The target was conjugal transfer protein TraF from the Asgard group, possibly just one domain of it.

Target sequence: MLEWISQDIFPNFIRMNENVIAYFYSPQCGACKFQTPVLEQITSIFGNKIHIGQIDVMTNNRLAMEYGITATPTLMFFKKGKKVRFKFKGNRVDRLLGAQDFNRLRGVVNFLINMKII

Starting nanobody, numbered sequentially: DVQLVESGGGLVQPGGSLRLSCAYSGSTSNIFAMDWYRQAPGKERELVAGILWLGGGYADSTNYADSVKGRFTISRDSAKNTVYLQMNSLKPEDTAVYYCNAGSFVDLEVYNYWGQGTQVTVSS

Co-folded model of the target and the binder:
Amino acid sequence: MLEWISQDIFPNFIRMNENVIAYFYSPQCGACKFQTPVLEQITSIFGNKIHIGQIDVMTNNRLAMEYGITATPTLMFFKKGKKVRFKFKGNRVDRLLGAQDFNRLRGVVNFLINMKII
Amino acid sequence: DVQLVESGGGLVQPGGSLRLSCAYSGSTSNIFAMDWYRQAPGKERELVAGILWLGGGYADSTNYADSVKGRFTISRDSAKNTVYLQMNSLKPEDTAVYYCNAGSFVDLEVYNYWGQGTQVTVSS
């Protein structure tokens, strides 16, 4: 299930859960209408192996500024308290911008769960 | 380059059982999921059952279409590089070509590989 996360509890949320998606959201975001149901499907499939925190950027502006959130939806990923970066087209990226389809997120989450932290 | 070969299809009476097999080979280290789809004549291909390969000591995660829940079971045998679909209590509406699909994940991209399909016919 998606959890509403405030900027005050966000640091503990990412520290206390092994695999985390930070879902930066806003009520005015048309694409979030599609992103939210997809993320709910992801939680249904992966169960307690993934924790998805939904953050309203309009009421958590300081956190949004801290992470440089300039658009919604934006997904960021954390493993054992550390921000995750992915290899993409010869670069490293630390977030997914815009709505992500189910198949990509299924692959991303499976990768995140099996990732080893050094 | 993943290769998939389905087998085990055939003609069966209503209420009967079949077990489909999907043997996979090639570049299999990035496979994270295997799914069974089916397509009846004149209909769109639909997901039947899926299995996620969870590592880290977790059991595999399975999911099913509502129309097959309680009758079909997906499983895998990693030693044989094979995924199975056990189909029990078969009905005429289960008649379709069944396809195996493998999802592979590399660098934020998903690649899908398909088998040739195997025919299942449930005839009264």

All structures and binding outcomes here were computed, not measured.

The first mutant combined G55L in CDR2 with D107L and L108Y in CDR3. Gly55 had grazed target Asn114, and Asp107 had rested against target Lys87. Leu108 had contacted target Phe86, Phe88 and Leu96, with a backbone hydrogen bond to Arg104. Predicted binding deteriorated sharply, and no reliable pose emerged. Tyrosine may have crowded leucine's hydrophobic site, but no substitution was tested alone. The starting design remained the template.

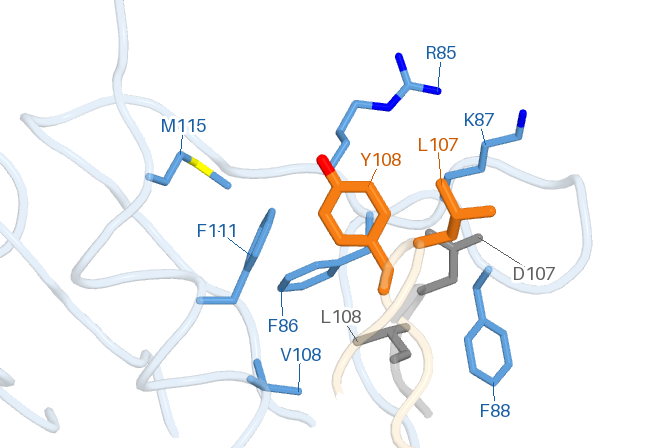
L108Y and D107L near target Phe86, Lys87 and Phe88, with old side chains gray, new ones orange and target residues blue. Only one of the repeated predictions is pictured each time, with dashes for its possible hydrogen bonds; the discussion ignores those that don't recur across predictions.

G103Q changed a CDR3 glycine that had no consistent target contact. Predicted affinity rose above the template's. Gln103 hydrogen-bonded to target Asn103 and Arg106, although framework Ser61 lost its bond to the target Ile45 backbone. Reaching unused polar partners probably helped, and this became the template.

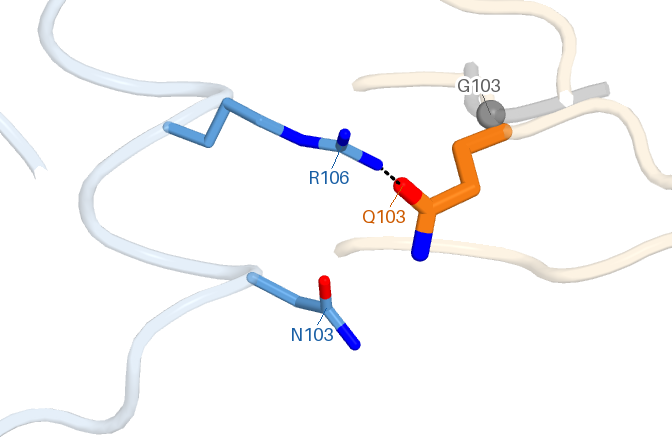
G103Q beside target Asn103 and Arg106.

Next came W53F in CDR2 with D107E. Trp53 had only brushed target Asn110, while Asp107 lay against target Lys87. The model made this mutant a tighter partner. Phe53 formed a backbone hydrogen bond to Asn110, and Glu107 stayed against Lys87. The smaller ring may have let the loop settle, or the longer acid may have suited the lysine. Both were carried forward.

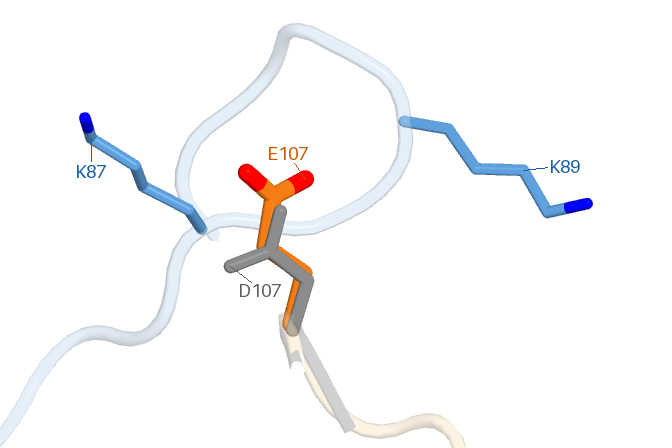
D107E near target Lys87 and Lys89.

L54W in CDR2 was paired with L108I. Leu54 had touched target Phe46 and Lys49, its backbone bonding to Asn114, while Leu108 occupied the target's Phe86, Phe88 and Leu96 patch. The modelled interface bound far worse, so both were dropped. Trp54 added target Ile113 but lost the Asn114 bond, and Ile108 traded target Leu96 for Val108. New hydrogen bonds appeared from binder Gly55 to target Asn114 and from binder Glu107 to the target backbone at Lys89 and Gly90. The contacts did not readily explain so large a decline.

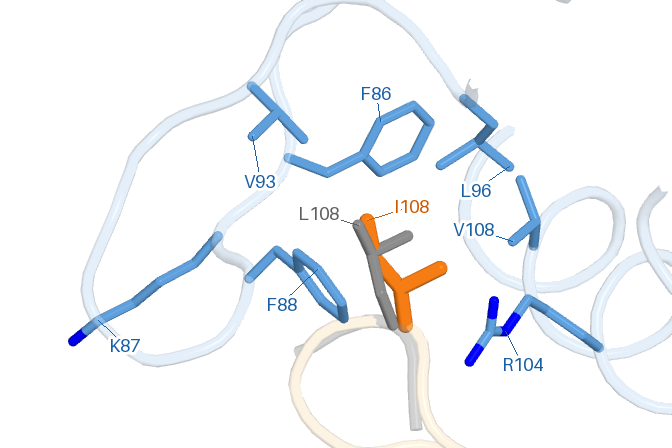
L108I among target Phe86, Phe88, Leu96 and Val108.

Y58D and E107P replaced a CDR2 tyrosine lying against target Lys49 and Ile113, and the glutamate beside target Lys87. Computed binding fell steeply, with no dependable pose, and the template stood. Either losing the aromatic contact or constraining CDR3 with proline could have been responsible.

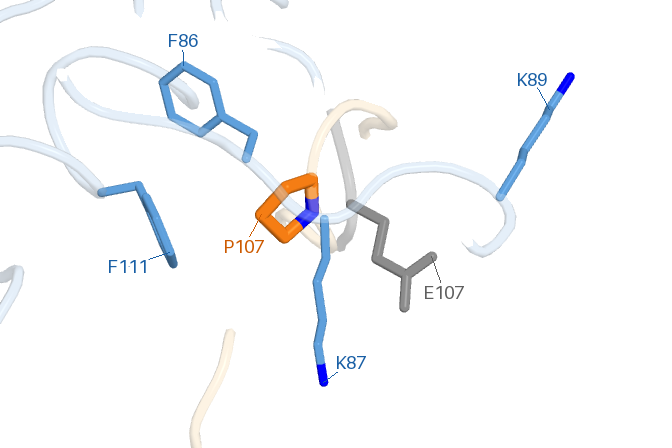
E107P near target Phe86, Lys87 and Lys89.

F105H altered the CDR3 ring that covered Gly107, Val108 and Phe111 on a target helix. Predicted affinity sank far below the template's, and the binder could not be placed with confidence. Histidine was probably too polar for this greasy surface, so Phe105 stayed.

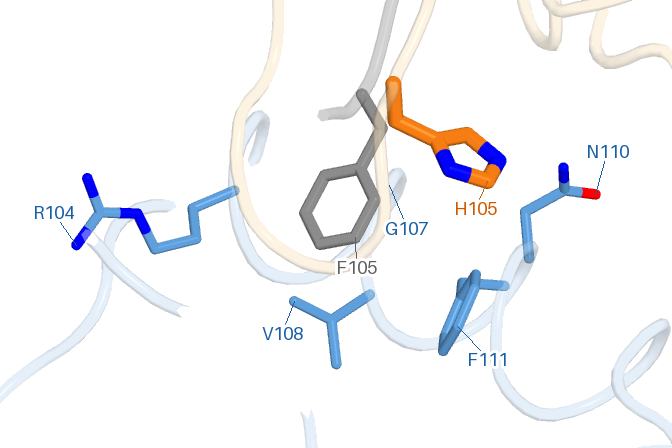
F105H facing target Gly107, Val108 and Phe111.

F105L, E107D and V110S came together in CDR3. Phe105 had covered that same helix, Glu107 had touched target Lys87, and Val110 had leaned on target Arg104. The target was predicted to find this a much looser partner, and the mutant was discarded without a credible pose. Aspartate at 107 had worked in earlier templates, so losing nonpolar bulk at 110, perhaps together with 105, was a plausible cause.

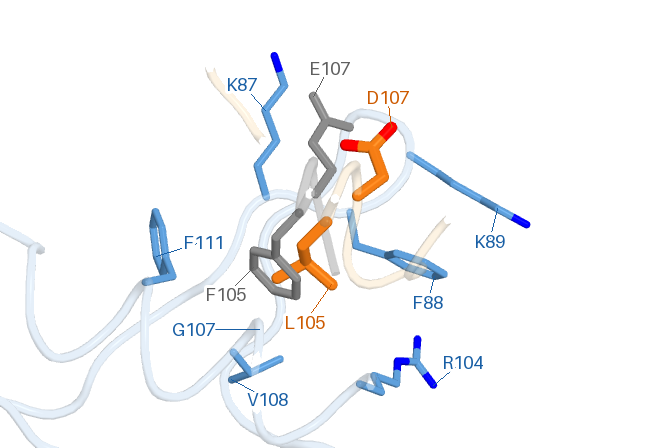
F105L and E107D near target Lys87, Gly107, Val108 and Phe111.

L52H changed a CDR2 leucine resting on target Phe46. The modelled interface bound worse. His52 contacted target Ile45 and Arg106 and hydrogen-bonded to the arginine, but left Phe46. The polar bond apparently did not repay the lost hydrophobic contact, and Leu52 was retained.

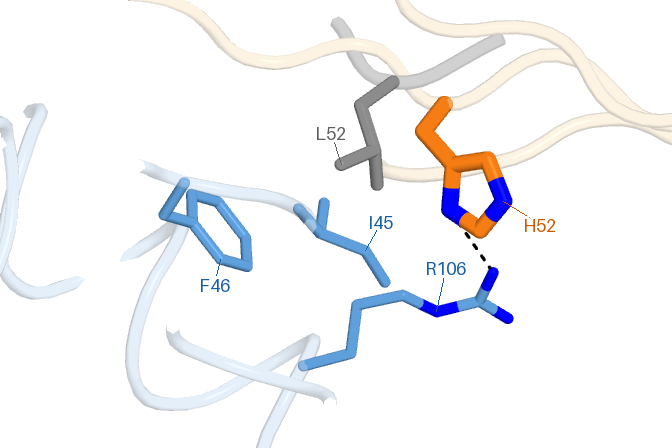
L52H near target Ile45, Phe46 and Arg106.

Another mutant carried F53Y, Q103P and F105L. Phe53's backbone had bonded to target Asn110, Gln103 had bonded to target Arg106, and Phe105 had covered target Gly107, Val108 and Phe111. Predicted binding improved, and all three entered the template. Tyr53 kept the backbone bond, Pro103 only skimmed target Asn103 and Arg106, and Leu105 kept Gly107 and Val108 but gave up Phe111. Binder Ser61 regained its bond to target Ile45. Proline may have stiffened CDR3 usefully, though no substitution could be credited alone. Leucine at 105 was evidently acceptable in this setting.

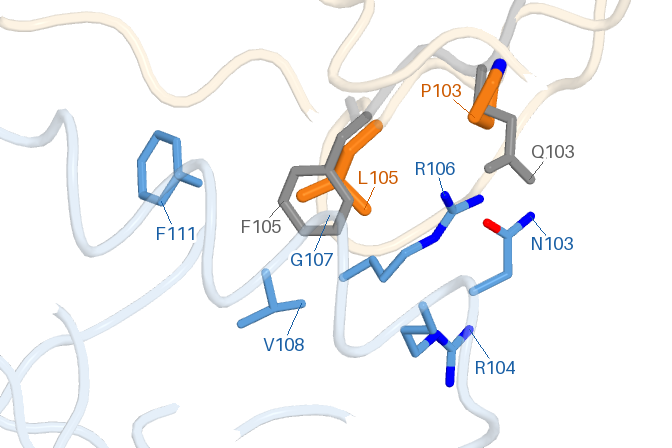
F105L and Q103P along target Asn103, Arg106, Gly107 and Val108.

F32L replaced the CDR1 ring lying across target Arg106, Gly107 and Asn110. Computed affinity dropped far below the template's, with no trustworthy pose, and the substitution was rejected. Glycine leaves an open patch on a helix, which a flat ring probably covered better than a branched chain.

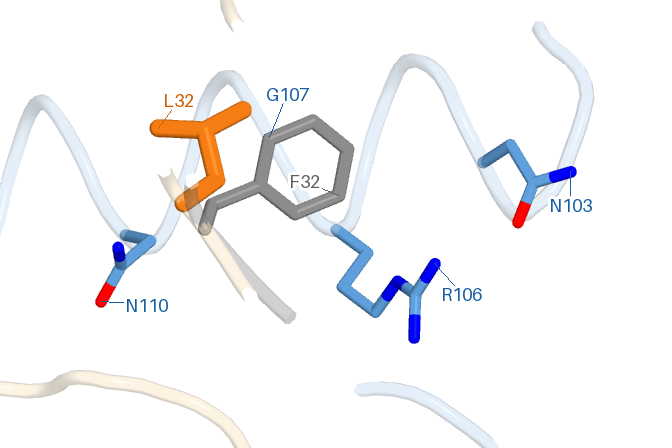
F32L opposite target Arg106, Gly107 and Asn110.

F32S put a small polar residue in place of that same ring. The model made it a far looser partner and found no convincing pose. Serine presumably left the patch uncovered, and Phe32 stayed.

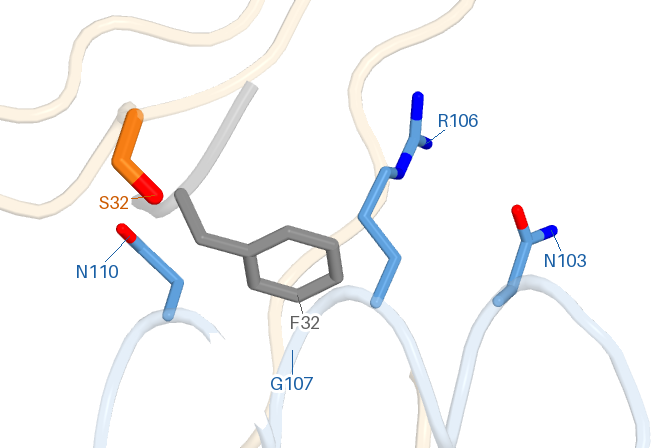
F32S near target Arg106, Gly107 and Asn110.

F32D offered an acid where the ring had met target Arg106. The predicted interface bound far worse, again without a reliable pose. A possible charge pair seemingly could not replace the broad aromatic contact, so the template was unchanged.

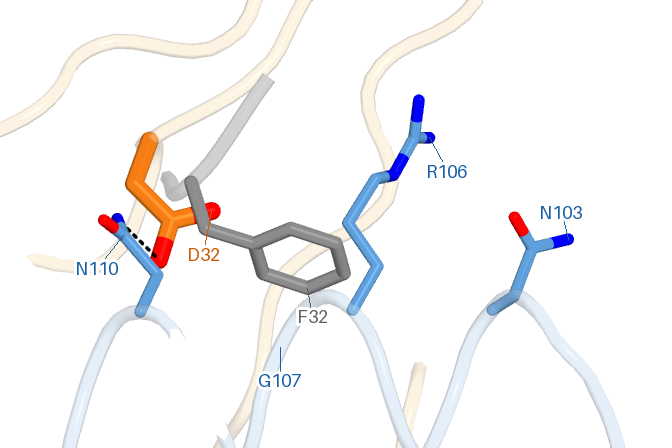
F32D beside target Asn103, Arg106 and Asn110.

Y53L changed the residue whose backbone bonded to target Asn110. Predicted binding remained comparable. Leu53 made only slight contact with Asn110, and binder Leu54 lost its backbone bond to target Asn114. The side chain at 53 probably contributed little directly, and the template kept tyrosine.

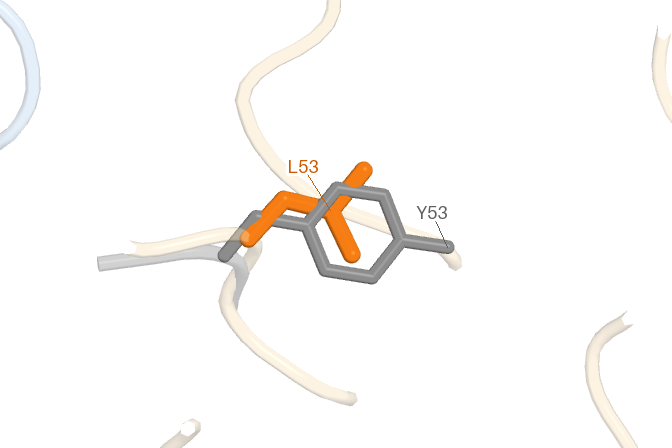
Y53L, with no target residue close enough to be drawn.

L54Q replaced the leucine that touched target Phe46 and bonded through its backbone to Asn114. Modelled affinity climbed above the template's. Gln54 gave up those contacts and hydrogen-bonded to target Asn110. An amide probably suited this asparagine-lined edge, and the mutant became the template.

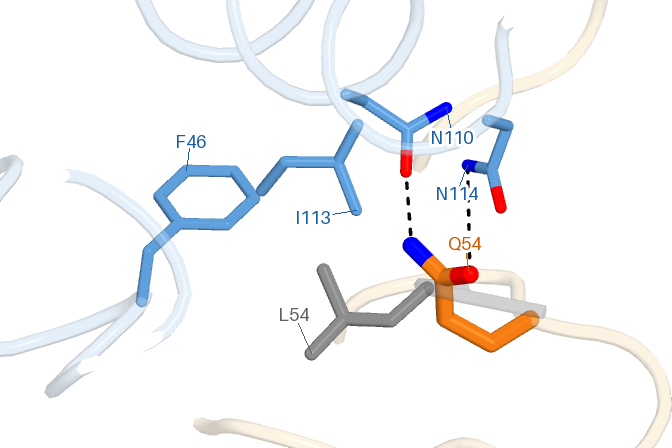
L54Q among target Phe46, Asn110, Ile113 and Asn114.

F32R and D35Y in CDR1 were combined with E109M in CDR3. Phe32 had spanned target Asn103, Arg106, Gly107 and Asn110, Asp35 had formed a salt bridge with target Arg106, and Glu109 had touched target Phe88. This was predicted to be a much looser partner, with no credible pose, and was set aside. Removing the ring and the acid while adding a positive charge near Arg106 probably hurt, though the effects could not be separated.

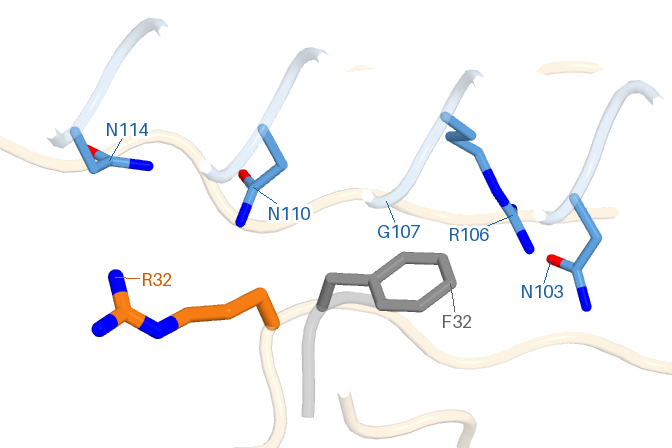
F32R laid onto the template's pose, near target Arg106, Gly107 and Asn110.

D35S changed only the acid paired with target Arg106. The computed interface bound far worse, and no dependable pose remained. Neutral serine could not preserve the salt bridge, which suggested that this charge pair was an anchor. Asp35 was kept.

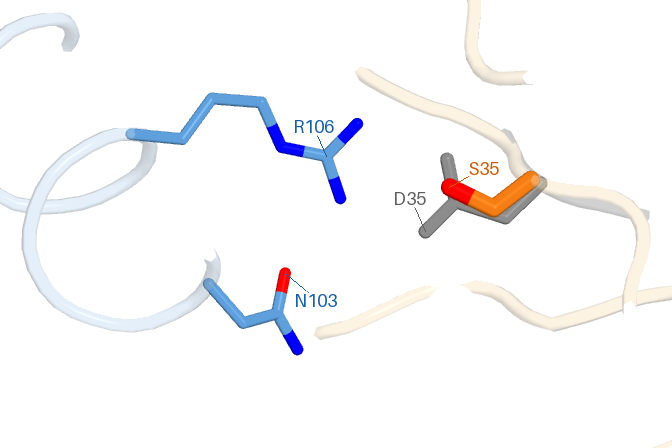
D35S laid onto the template's pose, near target Asn103 and Arg106.

The best design overall was the template established by L54Q, carrying W53Y, L54Q, G103P, F105L and D107E relative to the start. It had a confidently modelled interface and was predicted to bind far better than the starting nanobody.

Final sequence: DVQLVESGGGLVQPGGSLRLSCAYSGSTSNIFAMDWYRQAPGKERELVAGILYQGGGYADSTNYADSVKGRFTISRDSAKNTVYLQMNSLKPEDTAVYYCNAPSLVELEVYNYWGQGTQVTVSS

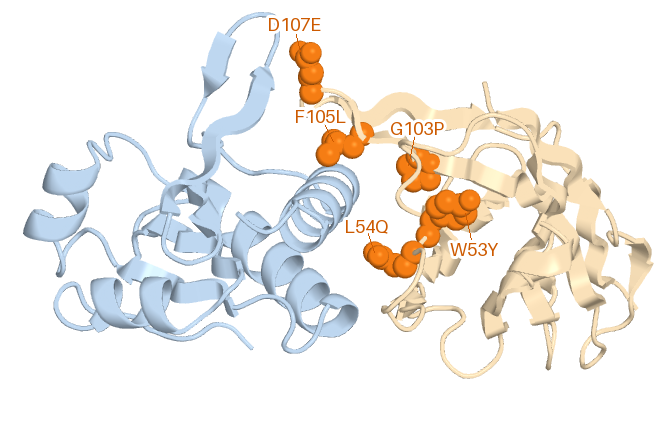
The final complex, with the target pale blue, the binder pale orange and side chains differing from the start as orange spheres.

The predictions favored a binder gripping the target helix from Asn103 to Asn110, with phenylalanine at binder position 32 over target Gly107 and aspartate at 35 against target Arg106. Around that center they favored leucine at 52 against target Phe46, a hydrophobic residue at 105 over target Val108, and glutamine at 54 bonding to target Asn110. Leu108 on the target's Phe86, Phe88 and Leu96 patch, an acid at 107 beside target Lys87, and Val110 against target Arg104 also looked worth keeping, although they were only changed in combinations.

Position 53 tolerated several large side chains, and 103 accepted glutamine or proline. The predictions argued against replacing the ring at 32, removing the charge at 35, or putting polar histidine into the hydrophobic contacts at 52 and 105.